Researcher: The target is a bacterial carboxymuconolactone decarboxylase-like domain-containing protein.

Target sequence: MKKKSGLPFSYNRFQEEFPEIEKQYDQLARKCHASGPLNEKTRRLIKLGMAIGSNSEGAIKSHTRRALALGITPKEIRHAVLLGLTTIGFPKMVAALNWAHEALEEGPIKHQRGD

Starting nanobody, numbered sequentially along the chain: QVQLVESGGGLVQAGDSLRLSCAASGRISSRYAMAWFRQAPGKEREFVAAIYLRSGNTYYADSVRGRFTISKDNAKNTVNLRMNSLKSEDTAIYYCAAELALYFDGTDPRDPNLYWGQGTQVTVSS

Folding the sequences together gives this model.
């Protein structure tokens, strides 16, 4: 399966191997987004913050590119990473910053998905 | 340090195609995003299309999606805008712009770090 719209390579393999499970996962994610009062940009920044906290390269890159597609600026994205300094420490924050920078150089994702 | 020169503007009829080119003097690295903006008389400069040089990824303003194509030509060190199905509403001065992708806001022409070309006039008559 070829890479799609900036999704991590491992996620694309997941879609290929377990298409029905991925479909249900995507639907669940959409419901999570729809079930409360937070606006879309706020939810995306929260998801990016969760990715930063988990120190996951794929998630940080994916949520950075999704944030760009919603008009969240590079300055706002770097600020979200910096907020991690006092929670995840300097080495992990710098790793997240480097991954976010790589994603910024990729540009916005073309297709938003549920999560 | 980066100088941008647009070319290819002119007078065309509605429905025609036109190709703009933006030549960069100096070294444009893969770390840059390059974009086209346009400014119609009496209006603010607005985003048209962008390309991220590292990935080749592109995106477009809704008003031009499907009609315009931005591309890079690494051999000539140019970024091109192919404009098909031109409308009178596309009449504007077209500006090439560049910025390091780390700072590129995508759609904000007021970003003080953008390098700008001088502009090329496109006029579409009915």
């Amino acid at each position: 399966m070829k890479k799609k719209s900036g999704l991590p390579f491992s996620y694309n393999r997941f879609q290929e191997e377990f298409p029905e499970i991925e479909k249900q996962y995507d639907q669940l994610a959409r419901k999570c987004h729809a079930s409360g009062p937070l606006n879309e940009k706020t939810r995306r920044l929260i998801k990016l913050g969760m990715a930063i906290g988990s120190n996951s390269e794929g998630a940080i890159k994916s949520h950075t590119r999704r944030a760009l597609a919603l008009g969240i600026t590079p300055k706002e994205i770097r600020h979200a990473v910096l907020l991690g300094l006092t929670t995840i420490g300097f080495p992990k924050m710098v790793a997240a910053l480097n991954w976010a920078h790589e994603a910024l150089e990729e540009g916005p994702i073309k297709h938003q998905r549920g999560d | 340090q980066v100088q941008l020169v647009e070319s290819g503007g002119g007078l065309v009829q509605a429905g025609d195609s036109l190709r703009l080119s933006c030549a960069a003097s100096g070294r444009i690295s893969s770390r840059y995003a390059m974009a086209w903006f346009r400014q119609a008389p009496g209006k603010e400069r607005e985003f048209v299309a962008a390309i991220y040089l590292r990935s080749g990824n592109t995106y477009y303003a809704d008003s031009v999606r499907g009609r315009f194509t931005i591309s890079k030509d690494n051999a000539k060190n140019t970024v091109n805008l192919r404009m098909n199905s031109l409308k009178s509403e596309d009449t504007a001065i077209y500006y090439c712009a560049a910025e390091l992708a780390l700072y590129f806001d995508g759609t904000d022409p007021r970003d003080p770090n953008l390098y700008w070309g001088q502009g090329t006039q496109v006029t579409v008559s009915s």

Modeller: All structures and effects of edits here are inferred from computed predictions, not measured.

Researcher: Is predicted binding worse or better with the binder's leucine 102 to arginine, in CDR3?

Modeller: Worse. Leu102 rests against the target's His101 and Leu104, and its backbone hydrogen-bonds to target Arg78. The variant has no reliable pose. In these surroundings, a long charged side chain may be a poor substitute for that nonpolar contact.

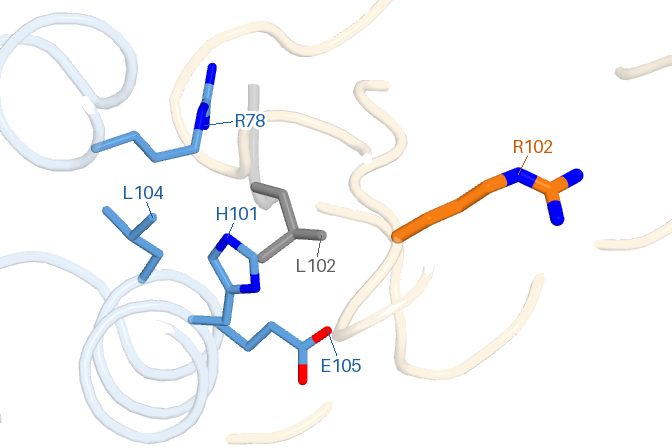
Leucine 102 to arginine, overlaid on the earlier pose near target Arg78, His101, Leu104 and Glu105, with the old side chain gray, the new one orange and target residues blue. These views use one predicted model apiece and draw its polar contacts as dashes; a bond that most other predictions lack is treated as absent in the text.

Researcher: Estimate whether arginine 54 to serine, in CDR2, improves, impairs or maintains binding.

Modeller: It likely impairs it. Arg54 lies against the target's Glu105 and forms a salt bridge with it. Serine is short and neutral, and losing that charge pair may be why the variant cannot be placed with confidence.

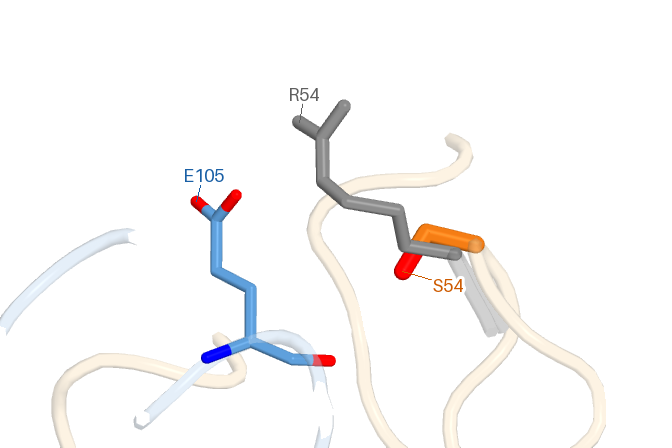
Arginine 54 to serine, overlaid on the earlier pose beside target Glu105.

Researcher: Hypothetically, would tyrosine 103 to glutamine, in CDR3, make this a worse binder or a better one?

Modeller: Worse, by prediction. Tyr103 leans on the target's Arg78, and aromatic rings are good partners for arginine. Glutamine offers no such broad face, which could explain why its pose is uncertain.

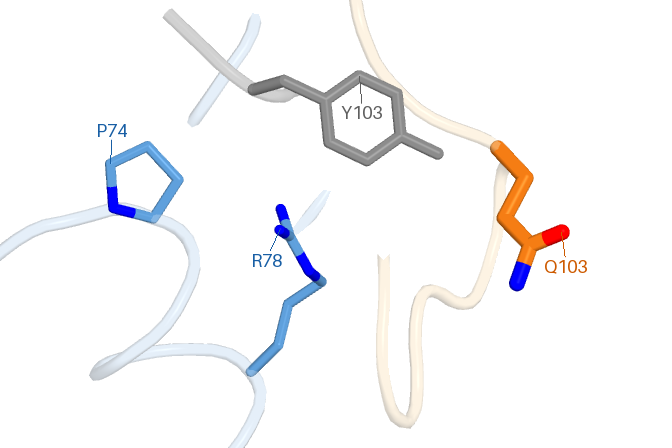
Tyrosine 103 to glutamine, overlaid on the earlier pose near target Pro74 and Arg78.

Researcher: A colleague thinks that combining tyrosine 52 to threonine, arginine 54 to aspartate and threonine 58 to arginine, all in CDR2, gives poorer binding than the running best. Is that true?

Modeller: Yes, the prediction agrees. Tyr52 covers the target's Glu106, Gly107 and Pro108, while Thr58 only grazes target Lys110. The variant has no dependable pose. It loses a ring and swaps Glu105's positive partner for a negative one, but no single edit can be blamed.

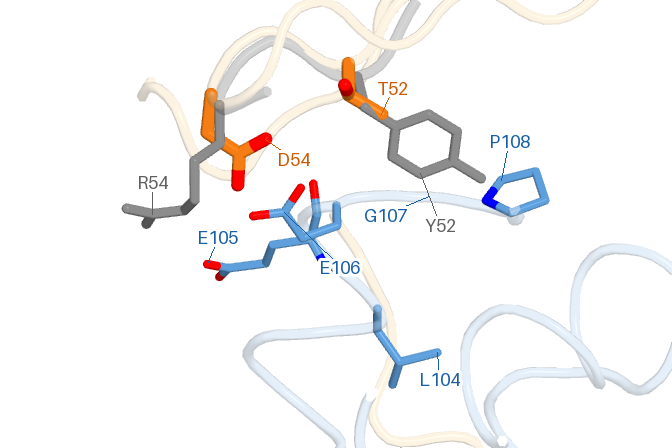
Tyrosine 52 to threonine and arginine 54 to aspartate, overlaid on the earlier pose along target Leu104 to Pro108.

Researcher: Is binding expected to be worse or better with phenylalanine 104 to leucine, in CDR3?

Modeller: Worse. The binder's Phe104 only brushes the target's Pro74, yet with leucine no convincing complex emerges. So light a contact does not explain the result.

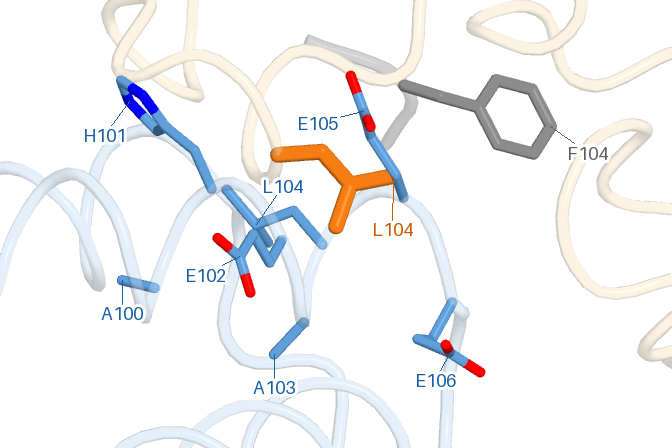
Phenylalanine 104 to leucine, overlaid on the earlier pose with target Ala100 to Glu106.

Researcher: Take leucine 102 to arginine, tyrosine 103 to leucine and phenylalanine 104 to tyrosine together. Do you estimate that they improve, impair or maintain binding?

Modeller: They likely impair it, and the pose is unresolved. This alters the binder residues facing the target's His101, Leu104, Arg78 and Pro74 all at once. Arg102 is already unfavorable alone, so we learn little about the other edits.

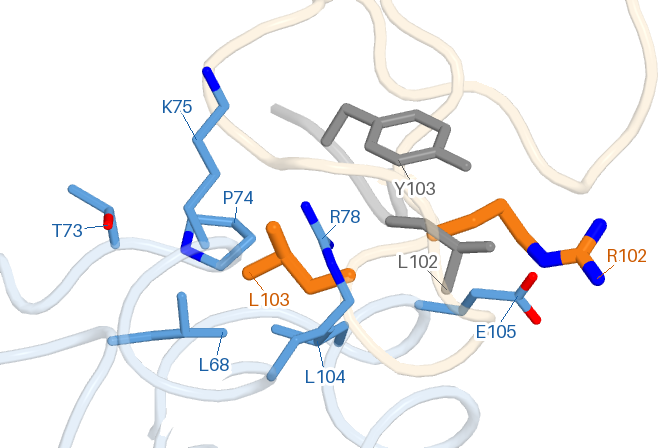
Leucine 102 to arginine and tyrosine 103 to leucine, overlaid on the earlier pose near target Pro74, Arg78, Leu104 and Glu105.

Researcher: Would phenylalanine 104 to isoleucine, hypothetically, make binding worse or better?

Modeller: Worse in the prediction, with no trustworthy pose. Isoleucine, like leucine, is hydrophobic but lacks the ring. Since Phe104 hardly meets the target, its role may be to support the shape of CDR3.

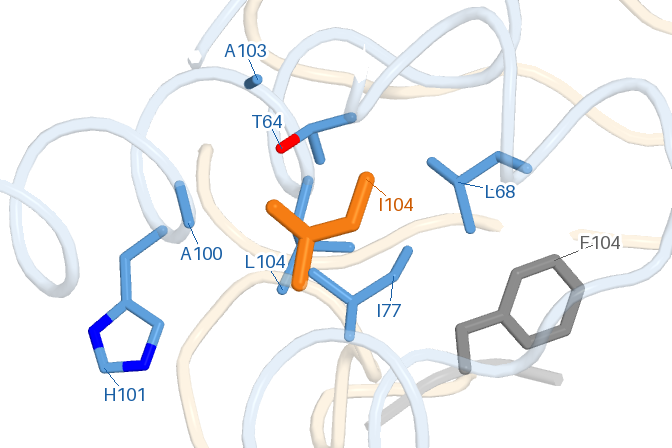
Phenylalanine 104 to isoleucine, overlaid on the earlier pose with target Leu68, Ile77, His101 and Leu104.

Researcher: Is my colleague right that the tyrosine 52 to arginine variant binds more poorly than the running best?

Modeller: Yes, as modelled. Tyrosine's ring lies across the target's Glu106, Gly107 and Pro108, where a helix gives way to a loop. Arginine yields no settled pose despite the nearby glutamates, suggesting that this spot needs a ring more than a charge.

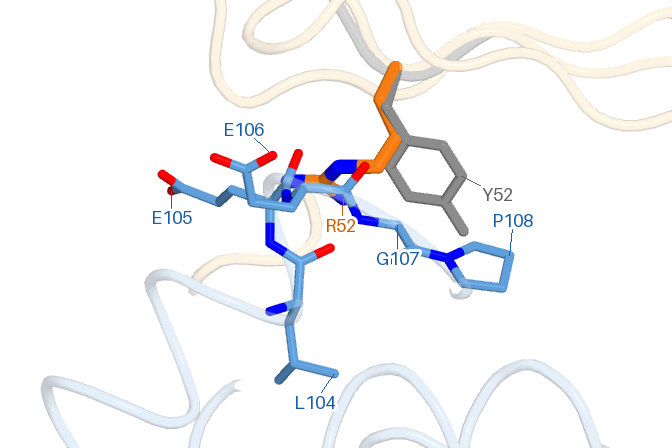
Tyrosine 52 to arginine, overlaid on the earlier pose along target Leu104 to Pro108.

Researcher: Is predicted binding worse or better with tyrosine 52 to tryptophan?

Modeller: Better, and this becomes the running best. Trp52 keeps the packing on the target's Glu106, Gly107 and Pro108 and adds a hydrogen bond to the backbone of target Leu104, presumably through its ring NH. The binder's Tyr59 also gains packing and a backbone hydrogen bond at target Ala69. A larger ring with a suitably placed donor seems to fit here.

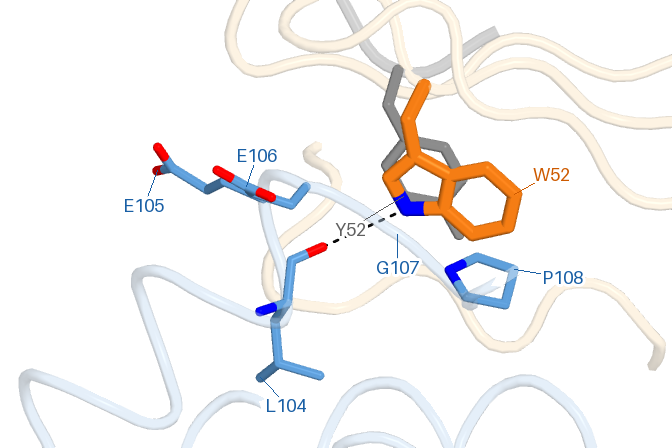
Tyrosine 52 to tryptophan, beside target Leu104 to Pro108.

Researcher: With Trp52 in place, estimate whether phenylalanine 104 to isoleucine improves, impairs or maintains binding.

Modeller: It likely impairs it severely. Phe104 still just skims the target's Pro74, and isoleucine again leaves the complex ill-defined. The gain from Trp52 does not compensate.

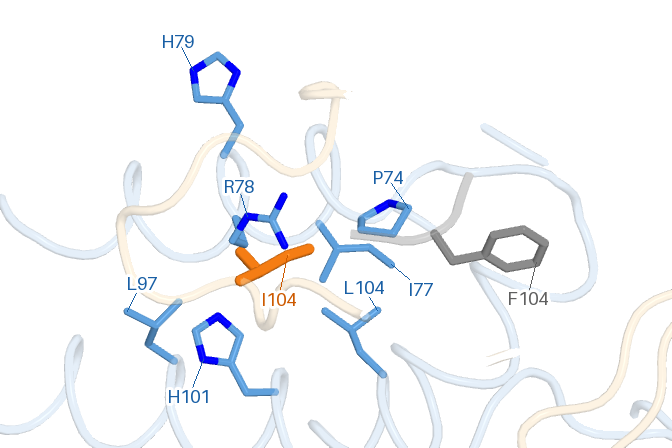
Phenylalanine 104 to isoleucine, overlaid on the earlier pose with target Pro74, Arg78, His101 and Leu104.

Researcher: Hypothetically, would aspartate 105 to threonine, in CDR3, make the binder worse or better?

Modeller: Neither, by prediction, so the running best stands. The binder's Asp105 sits against the target's Thr73, and threonine does the same. The negative charge appears unnecessary for that contact.

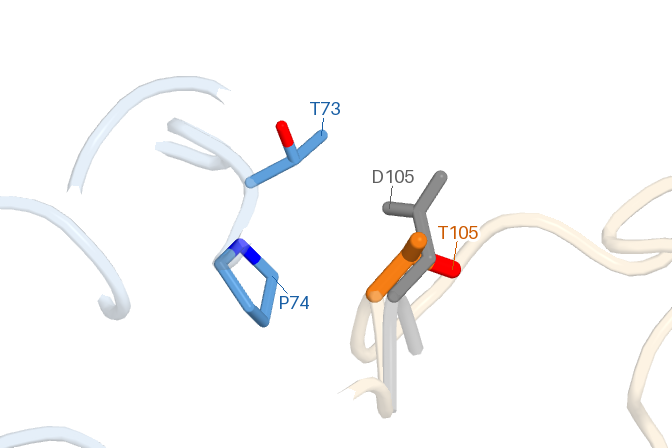
Aspartate 105 to threonine, near target Thr73 and Pro74.

Researcher: My colleague suspects that aspartate 105 to serine binds more poorly than the running best. Is that so?

Modeller: No, predicted binding is comparable, and Asp105 stays. Serine also touches the target's Thr73, so this position seems to accept various small polar side chains.

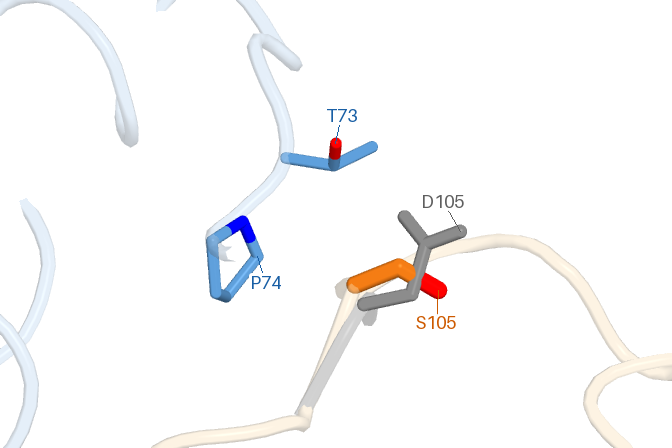
Aspartate 105 to serine, near target Thr73 and Pro74.

Researcher: Is modelled binding worse or better with phenylalanine 104 to valine?

Modeller: Much worse, with no credible pose. The slight contact with the target's Pro74 cannot account for that. Leucine, isoleucine and valine all fall short, consistent with a structural role for phenylalanine's ring.

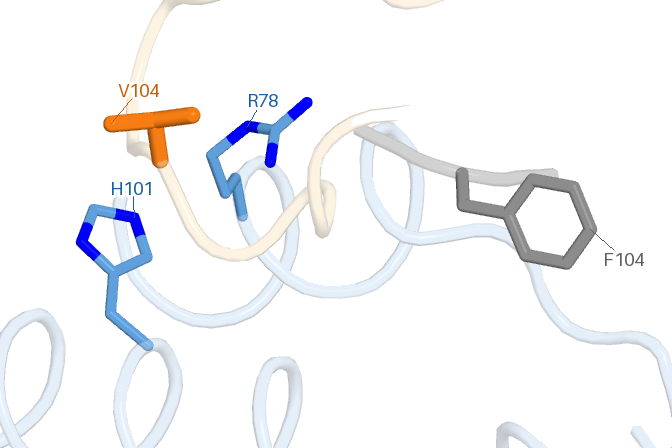
Phenylalanine 104 to valine, overlaid on the earlier pose with target Arg78 and His101.

Researcher: Estimate whether serine 55 to glycine, in CDR2, improves, impairs or maintains binding.

Modeller: It likely maintains it, and the edit is not kept. Ser55 packs against the target's Glu106 and hydrogen-bonds to its backbone, whereas glycine scarcely reaches it. The binder's Tyr59 loses its hold on target Ala69, but the binder's Asn57 gains a hydrogen bond to target Arg65, which may offset the losses.

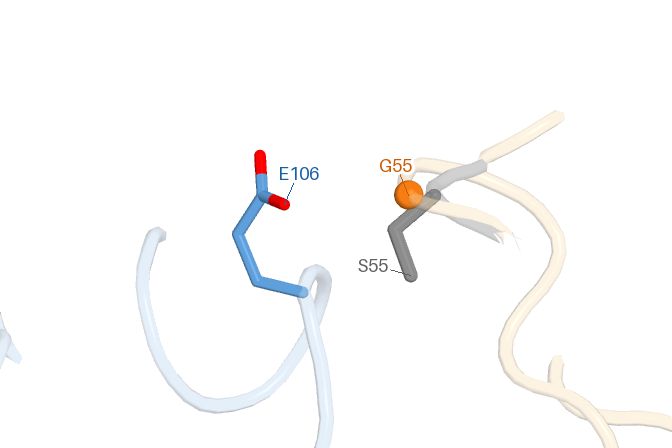
Serine 55 to glycine, beside target Glu106.

Researcher: Hypothetically, would glycine 106 to tyrosine, in CDR3, make binding worse or better?

Modeller: Far better in the prediction, making this the running best. The binder's Gly106 has no lasting contact with the target. Tyr106 hydrogen-bonds to the backbone of Gly71, in a target loop. A large side chain with a polar tip plausibly gives CDR3 an additional anchor.

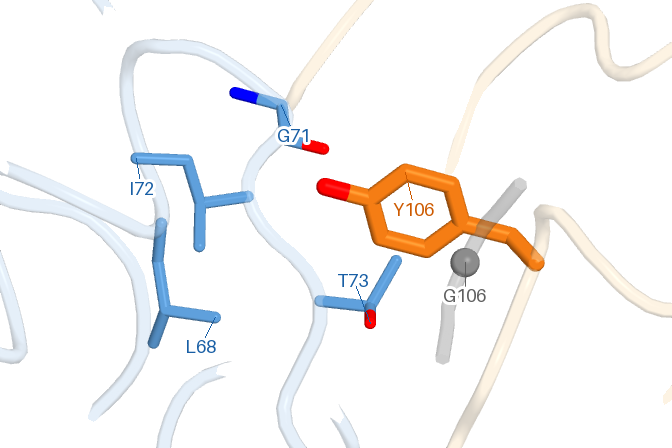
Glycine 106 to tyrosine, with the old binder overlaid on the new pose near target Leu68, Gly71, Ile72 and Thr73.

Researcher: With Trp52 and Tyr106 present, is my colleague right that leucine 102 to arginine binds more poorly than the running best?

Modeller: Yes, it is predicted to bind much more poorly. Leu102 now nestles against the target's His101, Leu104 and Glu105, keeping its backbone bond to Arg78. Arginine alone again gives no reliable pose, even with a glutamate close by.

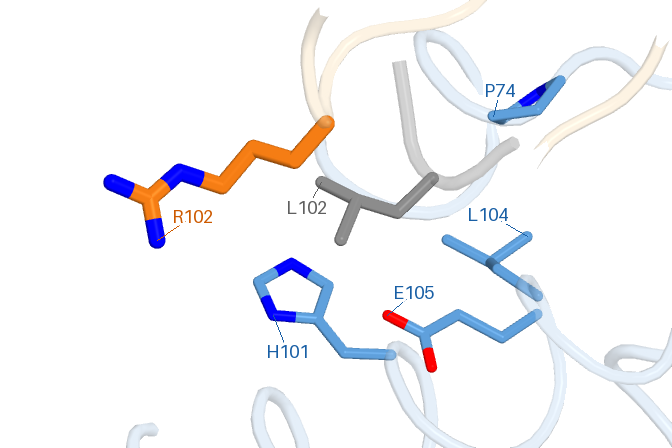
Leucine 102 to arginine, overlaid on the earlier pose near target Pro74, His101, Leu104 and Glu105.

Researcher: Is predicted binding worse or better with arginine 54 to lysine, tyrosine 59 to lysine and leucine 102 to arginine together?

Modeller: Better, and all three edits are carried forward. Lys54 preserves the salt bridge to the target's Glu105. In CDR2, Tyr59's packing on target Ala69, Leu70 and Gly71 gives way to a hydrogen bond from Lys59 to Ala69's backbone. Arg102 keeps the backbone bond to target Arg78 and the packing on His101, and adds a hydrogen bond to His101 and a salt bridge to Glu105. The binder's Ala101 also settles against Glu105.

Since Arg102 alone is unfavorable, its effect appears to depend on one or both lysines. Perhaps Lys54 leaves more room around Glu105, but no variant isolates that.

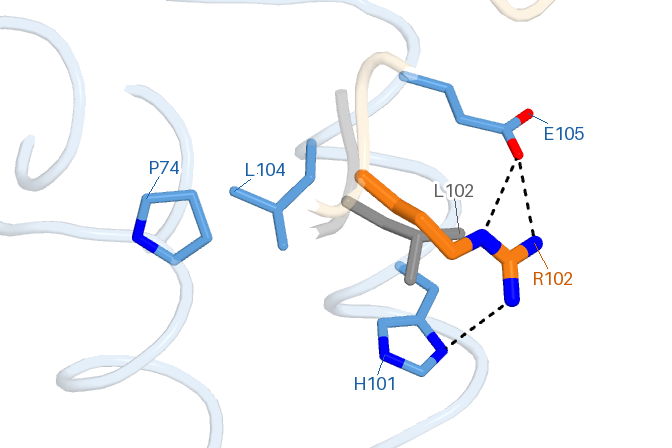
Leucine 102 to arginine, near target Pro74, His101, Leu104 and Glu105.

Researcher: Which design is best overall?

Modeller: That one, carrying Trp52, Lys54, Lys59, Arg102 and Tyr106. It has a confidently modelled interface and is predicted to bind far better than the start.

Final sequence: QVQLVESGGGLVQAGDSLRLSCAASGRISSRYAMAWFRQAPGKEREFVAAIWLKSGNTKYADSVRGRFTISKDNAKNTVNLRMNSLKSEDTAIYYCAAELARYFDYTDPRDPNLYWGQGTQVTVSS

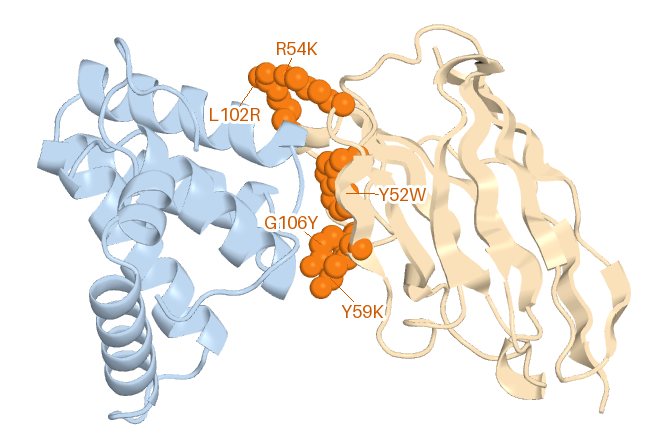
The whole final complex, with the target pale blue, the binder pale orange and side chains that differ from the start as orange spheres.

Researcher: What does this target want from a binder?

Modeller: The predictions favor positive charge around the target's Glu105, supplied by the binder's Arg31 in CDR1, Lys54 and Arg102. They also favor aromatic rings: Trp52 over target Glu106 to Pro108, Tyr103 against target Arg78, and Tyr106 against target Leu68.

Hydrogen bonds to the target's backbone recur. In the final model, Trp52 reaches Leu104, Ser55 and Asn57 reach Glu106, Lys59 reaches Ala69, and Tyr106 reaches Leu68, Ala69 and Gly71. Binder position 105 tolerates small polar residues, and 55 tolerates glycine.

The predictions argue against losing the ring at binder position 52 or 103, removing the positive charge at 54, or replacing Phe104 with an aliphatic residue, however minor its contact looks. At 102 they favor leucine, unless arginine comes with the lysines at 54 and 59.